Designing a small helical binder for the ATP synthase epsilon chain

This site poses two chemical problems at once. Its strands and adjoining loops expose isoleucines, threonines and a proline, a surface that calls for a close fit and the exclusion of water. Beside them lies a helical region rich in glutamate and aspartate, whose charges need either solvent or a partner. A binder has to span both kinds of surface.

The target is the ATP synthase epsilon chain from Alphaproteobacteria: MTKIRLEIISPEKTLANLEVTMAVLPGEGGEFGVLFGHENYITTITPGVINVYQDEAITEKYIVSAGTVKVTSELCTVIIDEAVSADKINFEQFESRLAETIREMEKESSEIVKDELKDEIKYLEEALKFRV

The starting design is a 92-residue minibinder: MSEREERRLRRMRRRYFRLFRLAVLRAAEMADDDDDDEREFFNRFMEEFRKLMKKEERRRPKGKRSAAEERFLRDLIRSQFRLFFRLFRRER

A model of the two together, with the target as the first chain:
Amino acid sequence: MTKIRLEIISPEKTLANLEVTMAVLPGEGGEFGVLFGHENYITTITPGVINVYQDEAITEKYIVSAGTVKVTSELCTVIIDEAVSADKINFEQFESRLAETIREMEKESSEIVKDELKDEIKYLEEALKFRV
Amino acid sequence: MSEREERRLRRMRRRYFRLFRLAVLRAAEMADDDDDDEREFFNRFMEEFRKLMKKEERRRPKGKRSAAEERFLRDLIRSQFRLFFRLFRRER
């Protein structure tokens, strides 16, 4: 199968860089897939899971913050501020962050700041779903 | 660094990265198919980013940032511009 390059990048570092058959990303309107030959496209992703396919199998999962994705026919670049591989989650740390972030949101009056905290809460909750 | 300090810097990082991402999206939405060159895209991005940064400066409480916070913000903005040039100059 023809592959597309997937890059998952923060401003400070590259978090993933590999060739994949398909990646399924968490868009605002629902999940969407990107494969080789995709039309050019820039859009937003919400906090959630990127599923990486090699052939017909999911081989990697990344939990990502809200971000922006740029897709071309040969390259899918995901820019986010935070991500974690599903098999590398520190559950105690993420639980502590979630509890603190909820407390912060309960005290917050700014709708802009509340929206940012809601995005962080969603990211943490998505990661915590992977707890065994 | 304390957990409280880490949370403050993480929120600052997310805030300014959100402004960066919004400026990118606005610049992309304004693209004319005939005018979609790298320099024009960067100019549109810069205009939107400056507007968003000015709006954020009006919004935030007046008060001094610490020297550490000023360094962090400067480094963050620099990292965001490096990211912009790395990603969008490869469109060719």

Every structure and every effect of a sequence change described here is computed, and none is measured. Each mutant is compared with its parent, the best design up to that point, and all substitutions are in the binder.

1. Is complex formation predicted to be favoured or disfavoured by changing Leu83 to Glu? Strongly disfavoured. In the parent, this leucine on the third helix rests against the target's Ile9, Pro11 and Ile79. Glutamate only grazes Ile9 and Pro11 and no longer reaches Ile79. The likely cost is lost nonpolar contact, along with a charge placed where nothing balances it. A new hydrogen bond from binder Ser79 to the backbone of target Pro11 does not compensate, and the parent stays.

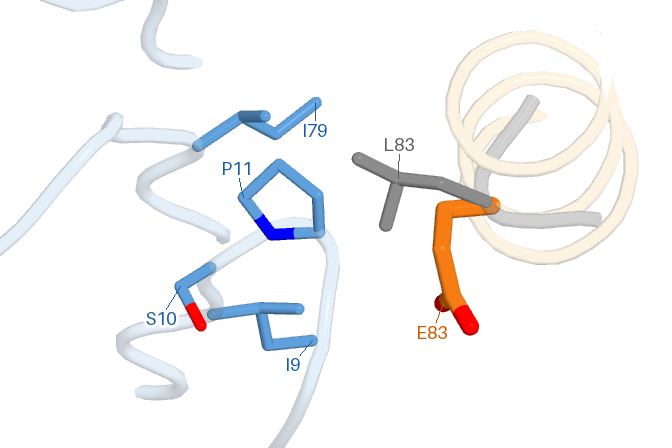
Leu83 to Glu, with the old side chain in gray, the new one in orange, and target Ile9, Ser10, Pro11 and Ile79 in blue. Throughout, dashed lines are the polar contacts of just the one model drawn; the discussion ignores those that don't recur across predictions.

2. Is the design a worse binder than its parent after changing Arg14 to His? No, it is predicted to bind about the same. This arginine on the first helix forms salt bridges with target Asp81 and Glu82, but also sits near the like charge of target Arg97. Histidine gives up the bridges, hydrogen-bonds to Asp81 and stays against target Glu120. Relief of repulsion may offset the lost attraction. The substitution is not carried forward.

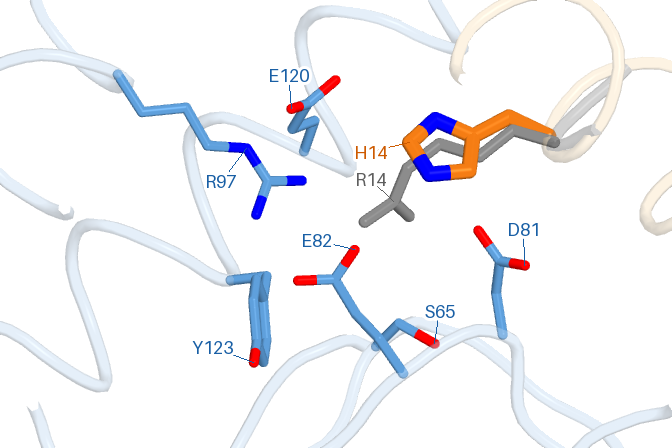
Arg14 to His, with target Asp81, Glu82, Arg97 and Glu120.

3. Does the Leu83 to Tyr mutant lose affinity for the target? Yes, the prediction is that affinity is lost. Tyrosine touches target Ile9, Ser10 and Pro11 and hydrogen-bonds to the Pro11 backbone, but gives up leucine's contact with Ile79. Several contacts of the binder's first helix also rearrange. The rigid ring seems to fit less well than a branched aliphatic chain, and Leu83 stays.

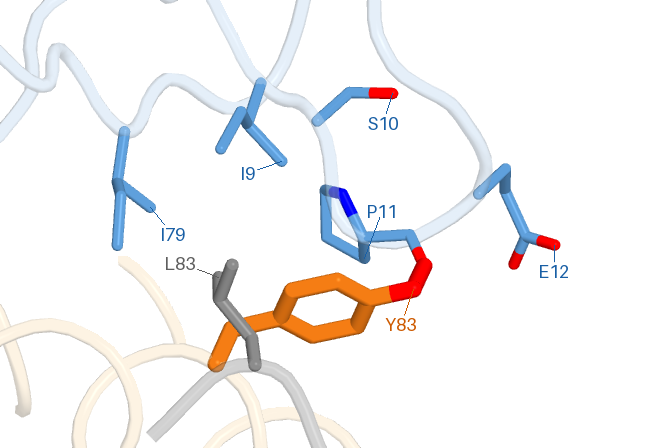
Leu83 to Tyr, with target Ile9, Ser10, Pro11 and Ile79.

4. Does changing Leu87 to Trp favour or disfavour the modelled complex? Neither; formation is essentially unaffected. One helical turn beyond position 83, the leucine lies on target Thr77 and Ile79. Tryptophan keeps both contacts and extends to target Lys70. There appears to be room for a large ring here but no reward for it, so the parent is unchanged.

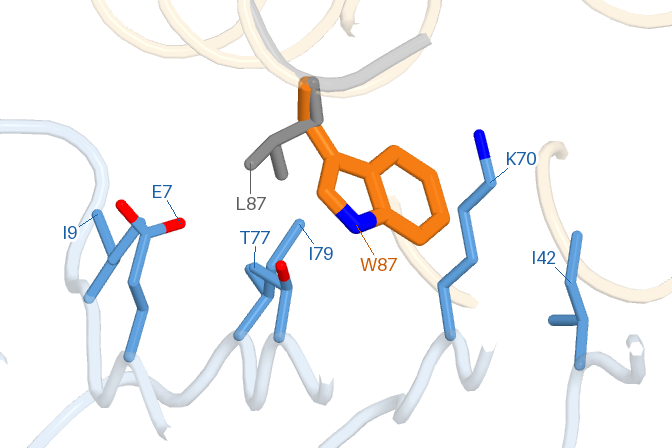
Leu87 to Trp, with target Lys70, Thr77 and Ile79.

5. Is binding worse after changing both Leu87 to Tyr and Phe88 to Tyr? Yes, this mutant is expected to bind worse. Tyr87 keeps target Thr77 and Ile79 and adds Ile9, while Tyr88 keeps target Lys70 and adds Ile42. The extra contacts do not explain the loss. Partly burying hydroxyl groups could be costly, but neither substitution can be blamed individually, and both are dropped.

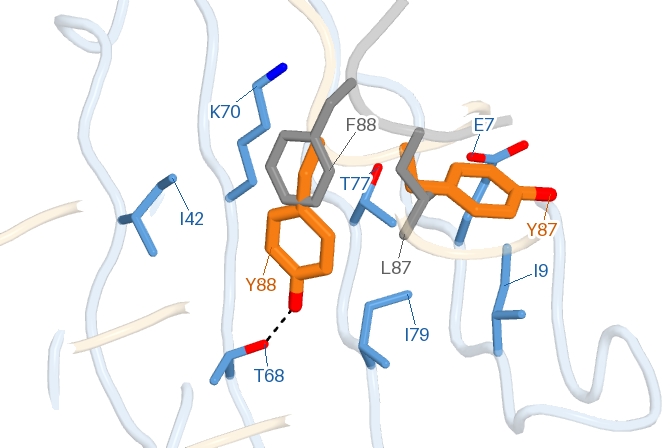
Leu87 to Tyr and Phe88 to Tyr, with target Ile9, Ile42, Lys70, Thr77 and Ile79.

6. Does the Arg86 to Leu mutant lose affinity? No, computed affinity is preserved. The arginine, on the third helix, hydrogen-bonds to target Thr14, whereas leucine leans against target Ile9. Trading a polar contact for a nonpolar one appears to come out even, and the parent keeps Arg86.

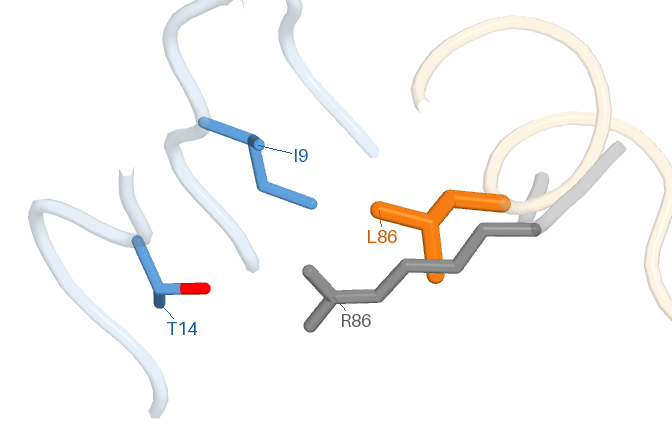
Arg86 to Leu, with target Ile9 and Thr14.

7. Is complex formation favoured or disfavoured by changing Gln80 to Arg? Disfavoured, by prediction. Both side chains touch target Pro11 from the third helix. Farther away, binder Arg13 loses its hydrogen bond to the backbone of target Asp81, and binder Arg14 loses its bridges to target Asp81 and Glu82. Since mutant 2 gives up those bridges harmlessly, the cause remains uncertain. Gln80 stays.

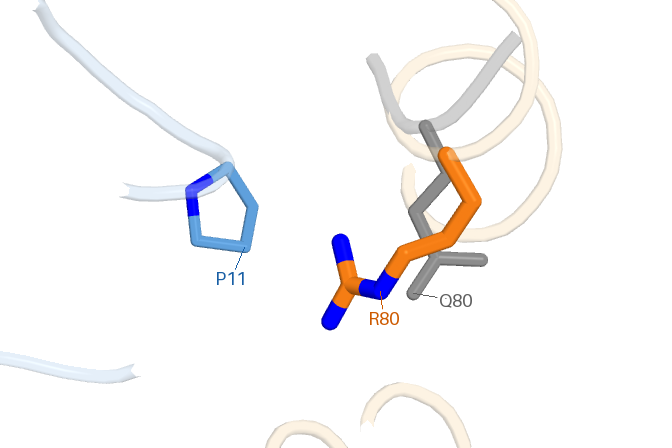
Gln80 to Arg, with target Pro11.

8. Is the design a worse binder after changing Arg18 to Ile and Glu91 to Arg? No, its predicted binding is about the same. On the first helix, isoleucine keeps the arginine's contact with target Glu116 but cannot form its salt bridge. Position 91, in the terminal loop, has no stable target contact in either form. The bridge looks dispensable, although the two effects could cancel. Neither substitution is kept.

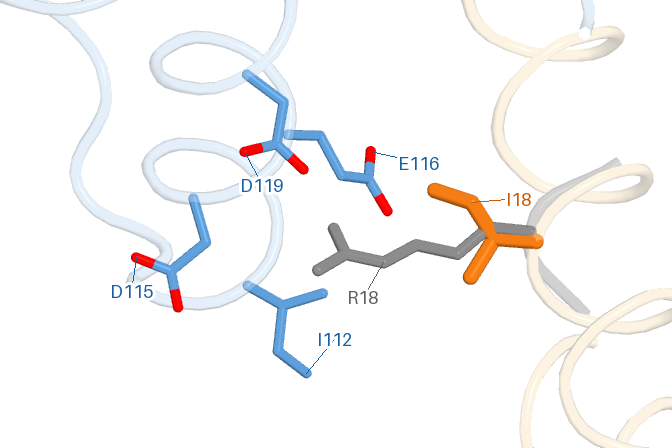
Arg18 to Ile, with target Ile112, Asp115, Glu116 and Asp119.

9. Does the mutant combining Leu76 to Asn with Leu83 to Tyr lose affinity? Yes, and the predicted loss is large. Leu76, on the third helix, just brushes target Glu12, and asparagine makes no lasting contact. Tyr83 again misses target Ile79, this time hydrogen-bonding to the backbone of target Ser10. The pair fares worse than Tyr83 alone, which suggests that asparagine adds harm, perhaps because it supports a helix poorly. The parent stands.

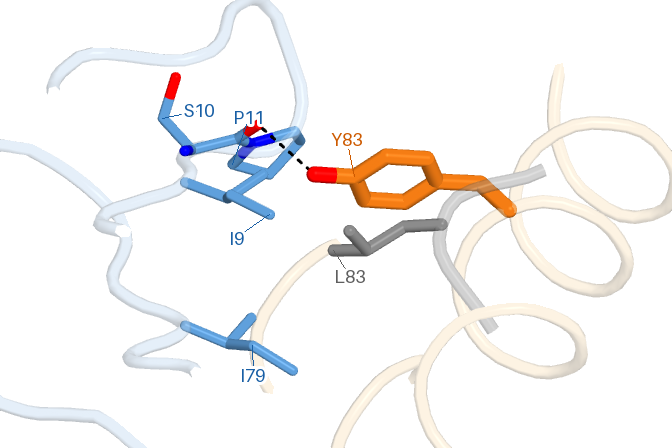
Leu83 to Tyr in the double mutant, with target Ile9, Ser10, Pro11 and Ile79.

10. Is the complex predicted to be favoured or disfavoured by changing Leu83 to His? Disfavoured. Histidine reaches the same target residues as leucine, Ile9, Pro11 and Ile79, but binder Phe17 and Gln80 both lose touch with that proline. A flat, polar ring is probably a poorer match for this nonpolar patch even when it reaches all of it. Leucine is retained.

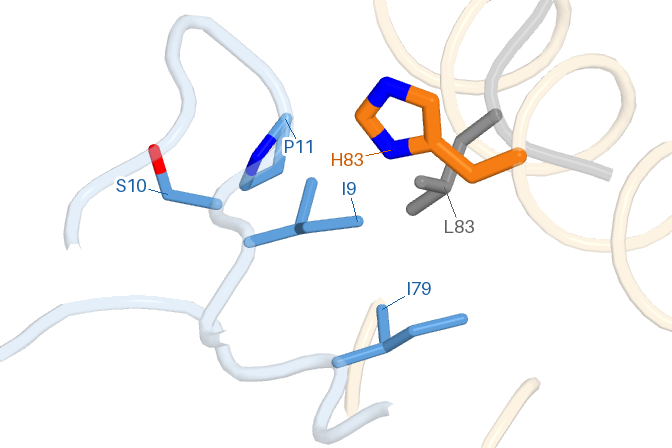
Leu83 to His, with target Ile9, Ser10, Pro11 and Ile79.

11. Is the design a worse binder after changing Phe17 to Met? No, it is predicted to bind better. From the first helix, phenylalanine presses against target Pro11, Ile79, Ile80 and Asp81, of which methionine keeps only Pro11. Elsewhere, binder Val24 meets target Thr68, binder Phe41 meets target Ile42, and binder Glu38 pairs with target Lys70. A slimmer, flexible side chain may let the rest of the binder settle onto the strands. This mutant becomes the parent.

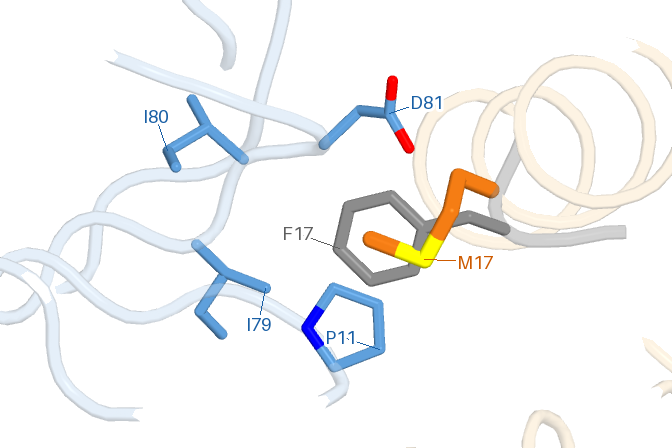
Phe17 to Met, with target Pro11, Ile79, Ile80 and Asp81.

12. Does the Arg18 to Pro mutant lose affinity? Yes, modelled affinity falls sharply. In this parent the arginine only skims target Asp115, Glu116 and Asp119. Proline contacts target Ile112 and Glu116, but the binder shifts on the target, and binder Arg11 loses its bridge to target Glu104. Because isoleucine is tolerated here in mutant 8, the likely problem is the backbone: proline lacks the amide hydrogen that a helix needs. Arg18 stays.

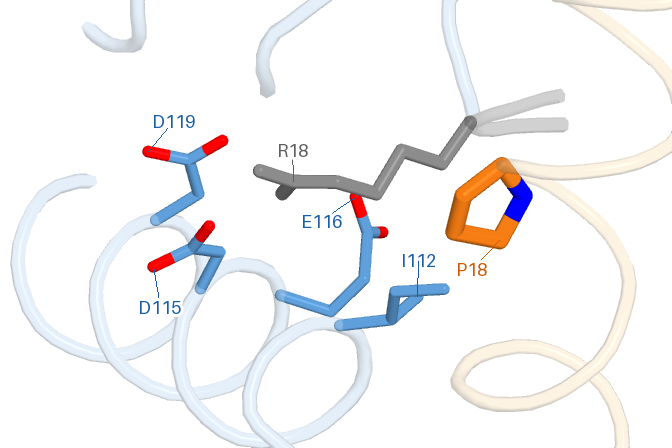
Arg18 to Pro, with target Ile112, Asp115, Glu116 and Asp119.

13. Is complex formation favoured or disfavoured by changing Ala28 to Ser? It is computed to be disfavoured. Either residue makes only glancing contact with target Ile42 from the first helix, so the local contacts explain little. Serine is more polar and a weaker helix former than alanine, and either property could matter beside an isoleucine. The parent keeps Ala28.

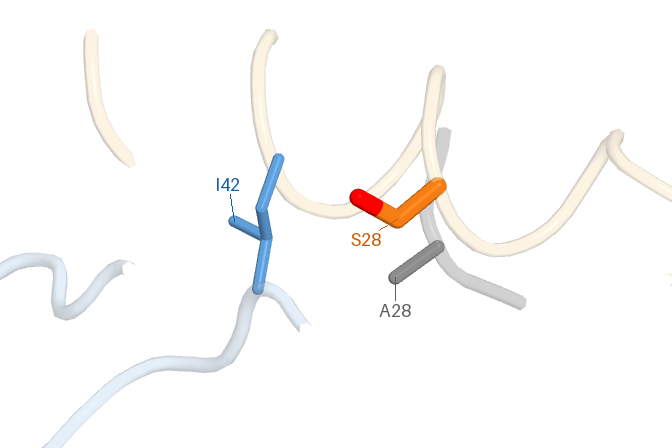
Ala28 to Ser, with target Ile42.

14. Is binding worse than the parent's after changing Arg11 to Ala? No, it is expected to be about the same. The arginine bridges from the first helix to target Glu104 and Glu108, while alanine has no persistent contact. Exposed salt bridges often add little because water solvates the separated charges well, which may be the case here. The substitution is not kept.

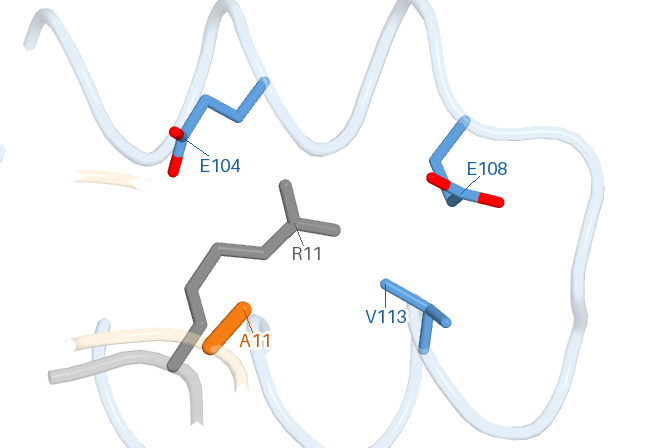
Arg11 to Ala, with target Glu104, Glu108 and Val113.

15. Does the mutant combining Glu3 to Val with Phe88 to Met lose affinity? No, it gains predicted affinity. Near the start of the first helix, Glu3 has no stable contact, and valine lightly touches target Glu100. Phe88 lies against target Ile42 and Lys70, whereas methionine only grazes Lys70. Meanwhile binder Phe20, Ala28 and Leu83 gain contact with target Ile79, Ile42 and Ser10, respectively. Removing a negative charge near an acidic helix could help, as could removing a bulky ring, but the effects cannot be separated. Both substitutions pass into the new parent.

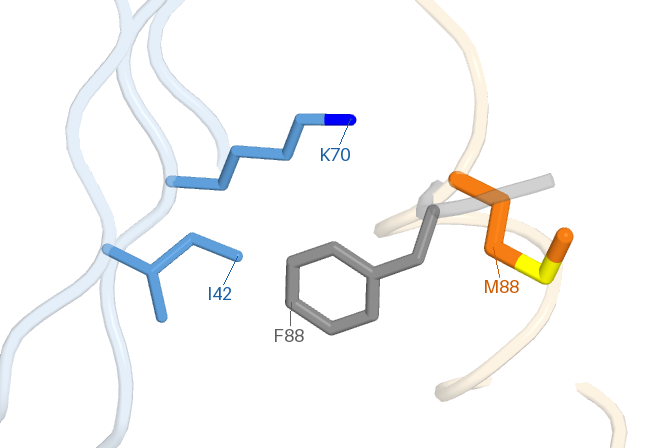
Phe88 to Met in the double mutant, with target Ile42 and Lys70.

16. Does changing Leu83 to Phe favour or disfavour the predicted complex? It strongly disfavours it. Leucine now touches target Ile9, Ser10, Pro11 and Ile79. Phenylalanine keeps only the isoleucines, and the binder moves, pulling its Phe20 off target Ile79 and its Ala28 off target Ile42. Since phenylalanine is also nonpolar, shape seems to matter here as well as hydrophobicity. The parent is unchanged.

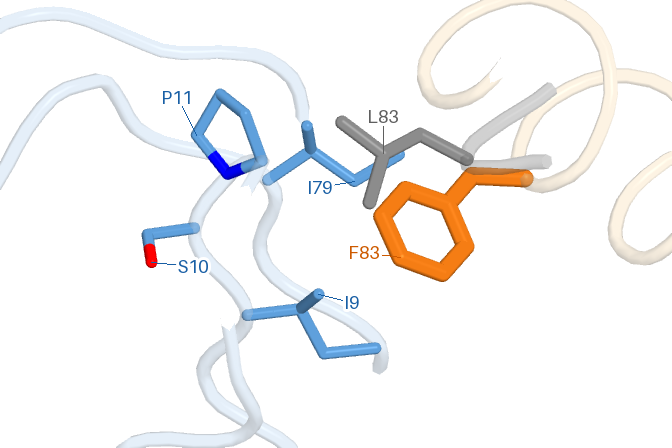
Leu83 to Phe, with target Ile9, Ser10, Pro11 and Ile79.

17. Is the design a worse binder after changing Arg8 to Glu and Leu83 to Phe? Yes, it is predicted to bind much worse. Position 8, on the first helix, has no steady partner on the target before or after. Phe83 holds target Ile9 and Pro11 but loses Ser10 and Ile79. Phenylalanine alone causes a large loss, so little can be learned about Glu8. Neither substitution is kept.

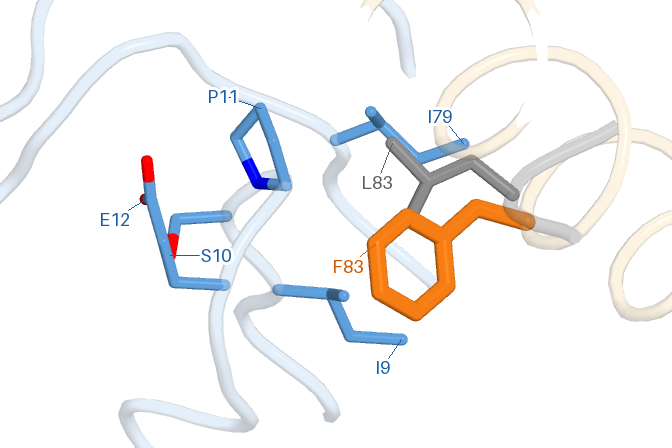
Leu83 to Phe in the mutant that also carries Arg8 to Glu, with target Ile9, Ser10, Pro11 and Ile79.

18. Does the Met17 to Tyr mutant lose affinity? Yes, a great deal of computed affinity is lost. Tyrosine keeps methionine's contacts in this parent, target Pro11 and Asp81, and adds Ile80. However, binder Phe20 leaves target Ile79, and binder Val24 leaves target Thr68. As with the original phenylalanine, a ring at position 17 may hold the first helix away from the strands. Met17 stays.

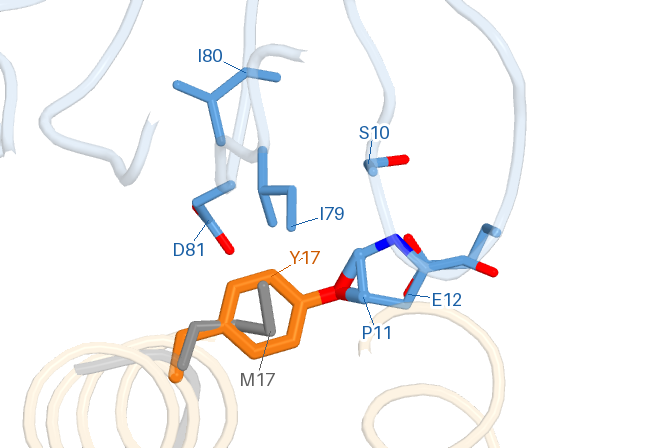
Met17 to Tyr, with target Pro11, Ile79, Ile80 and Asp81.

19. Is complex formation favoured or disfavoured by changing Ser79 to Lys and Leu83 to Phe? Strongly disfavoured, in the prediction. On the third helix, lysine still touches target Pro11 but lacks serine's hydrogen bond to its backbone. Phe83 again loses target Ser10 and Ile79. The phenylalanine is enough to account for the result, so lysine's own effect is unknown. The parent is retained.

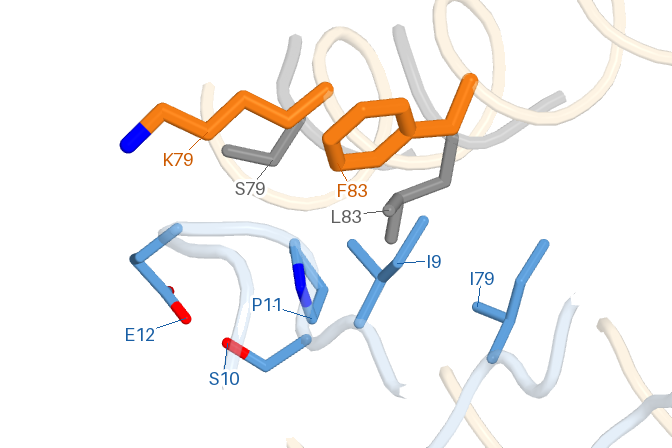
Ser79 to Lys and Leu83 to Phe, with target Ile9, Ser10, Pro11 and Ile79.

The best design overall is mutant 15, which carries Glu3 to Val, Phe17 to Met and Phe88 to Met. It is predicted to bind far better than the starting design, and its interface is modelled with confidence.

Its sequence is: MSVREERRLRRMRRRYMRLFRLAVLRAAEMADDDDDDEREFFNRFMEEFRKLMKKEERRRPKGKRSAAEERFLRDLIRSQFRLFFRLMRRER

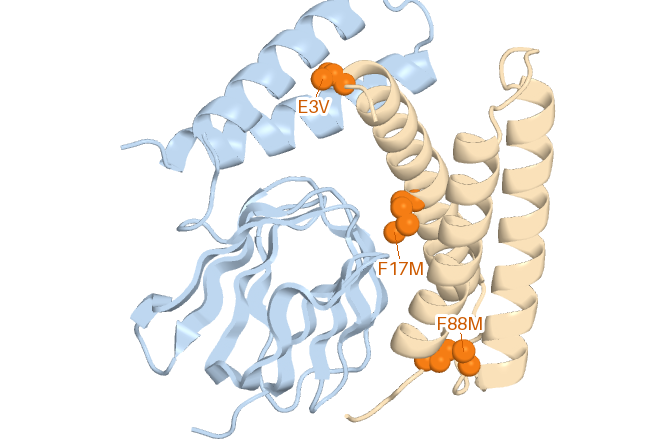
The whole final complex, with the target in pale blue, the binder in pale orange, and the side chains that differ from the start as orange spheres.

For this target, the predictions favour a close, uncrowded fit around its Ile9, Pro11 and Ile79. On the binder, that means leucine at position 83, ahead of glutamate, histidine, tyrosine or phenylalanine, and flexible methionine at 17, ahead of phenylalanine or tyrosine. Binder Phe20, Val24, Ala28 and Leu87 extend the nonpolar contact across the strands, while Ser79 hydrogen-bonds to the backbone of target Pro11. Position 87 accepts tryptophan as well as leucine. Valine at 3 and methionine at 88 are supported only as a pair.

Against the target's acidic residues, the favoured design presents a row of arginines on an unbroken first helix, although those at 11, 14 and 18 can each be replaced with little predicted change. The predictions argue against proline at 18, serine at 28, arginine at 80 and paired tyrosines at 87 and 88. Above all, they disfavour rings at 17 and 83, and a negative charge at 83.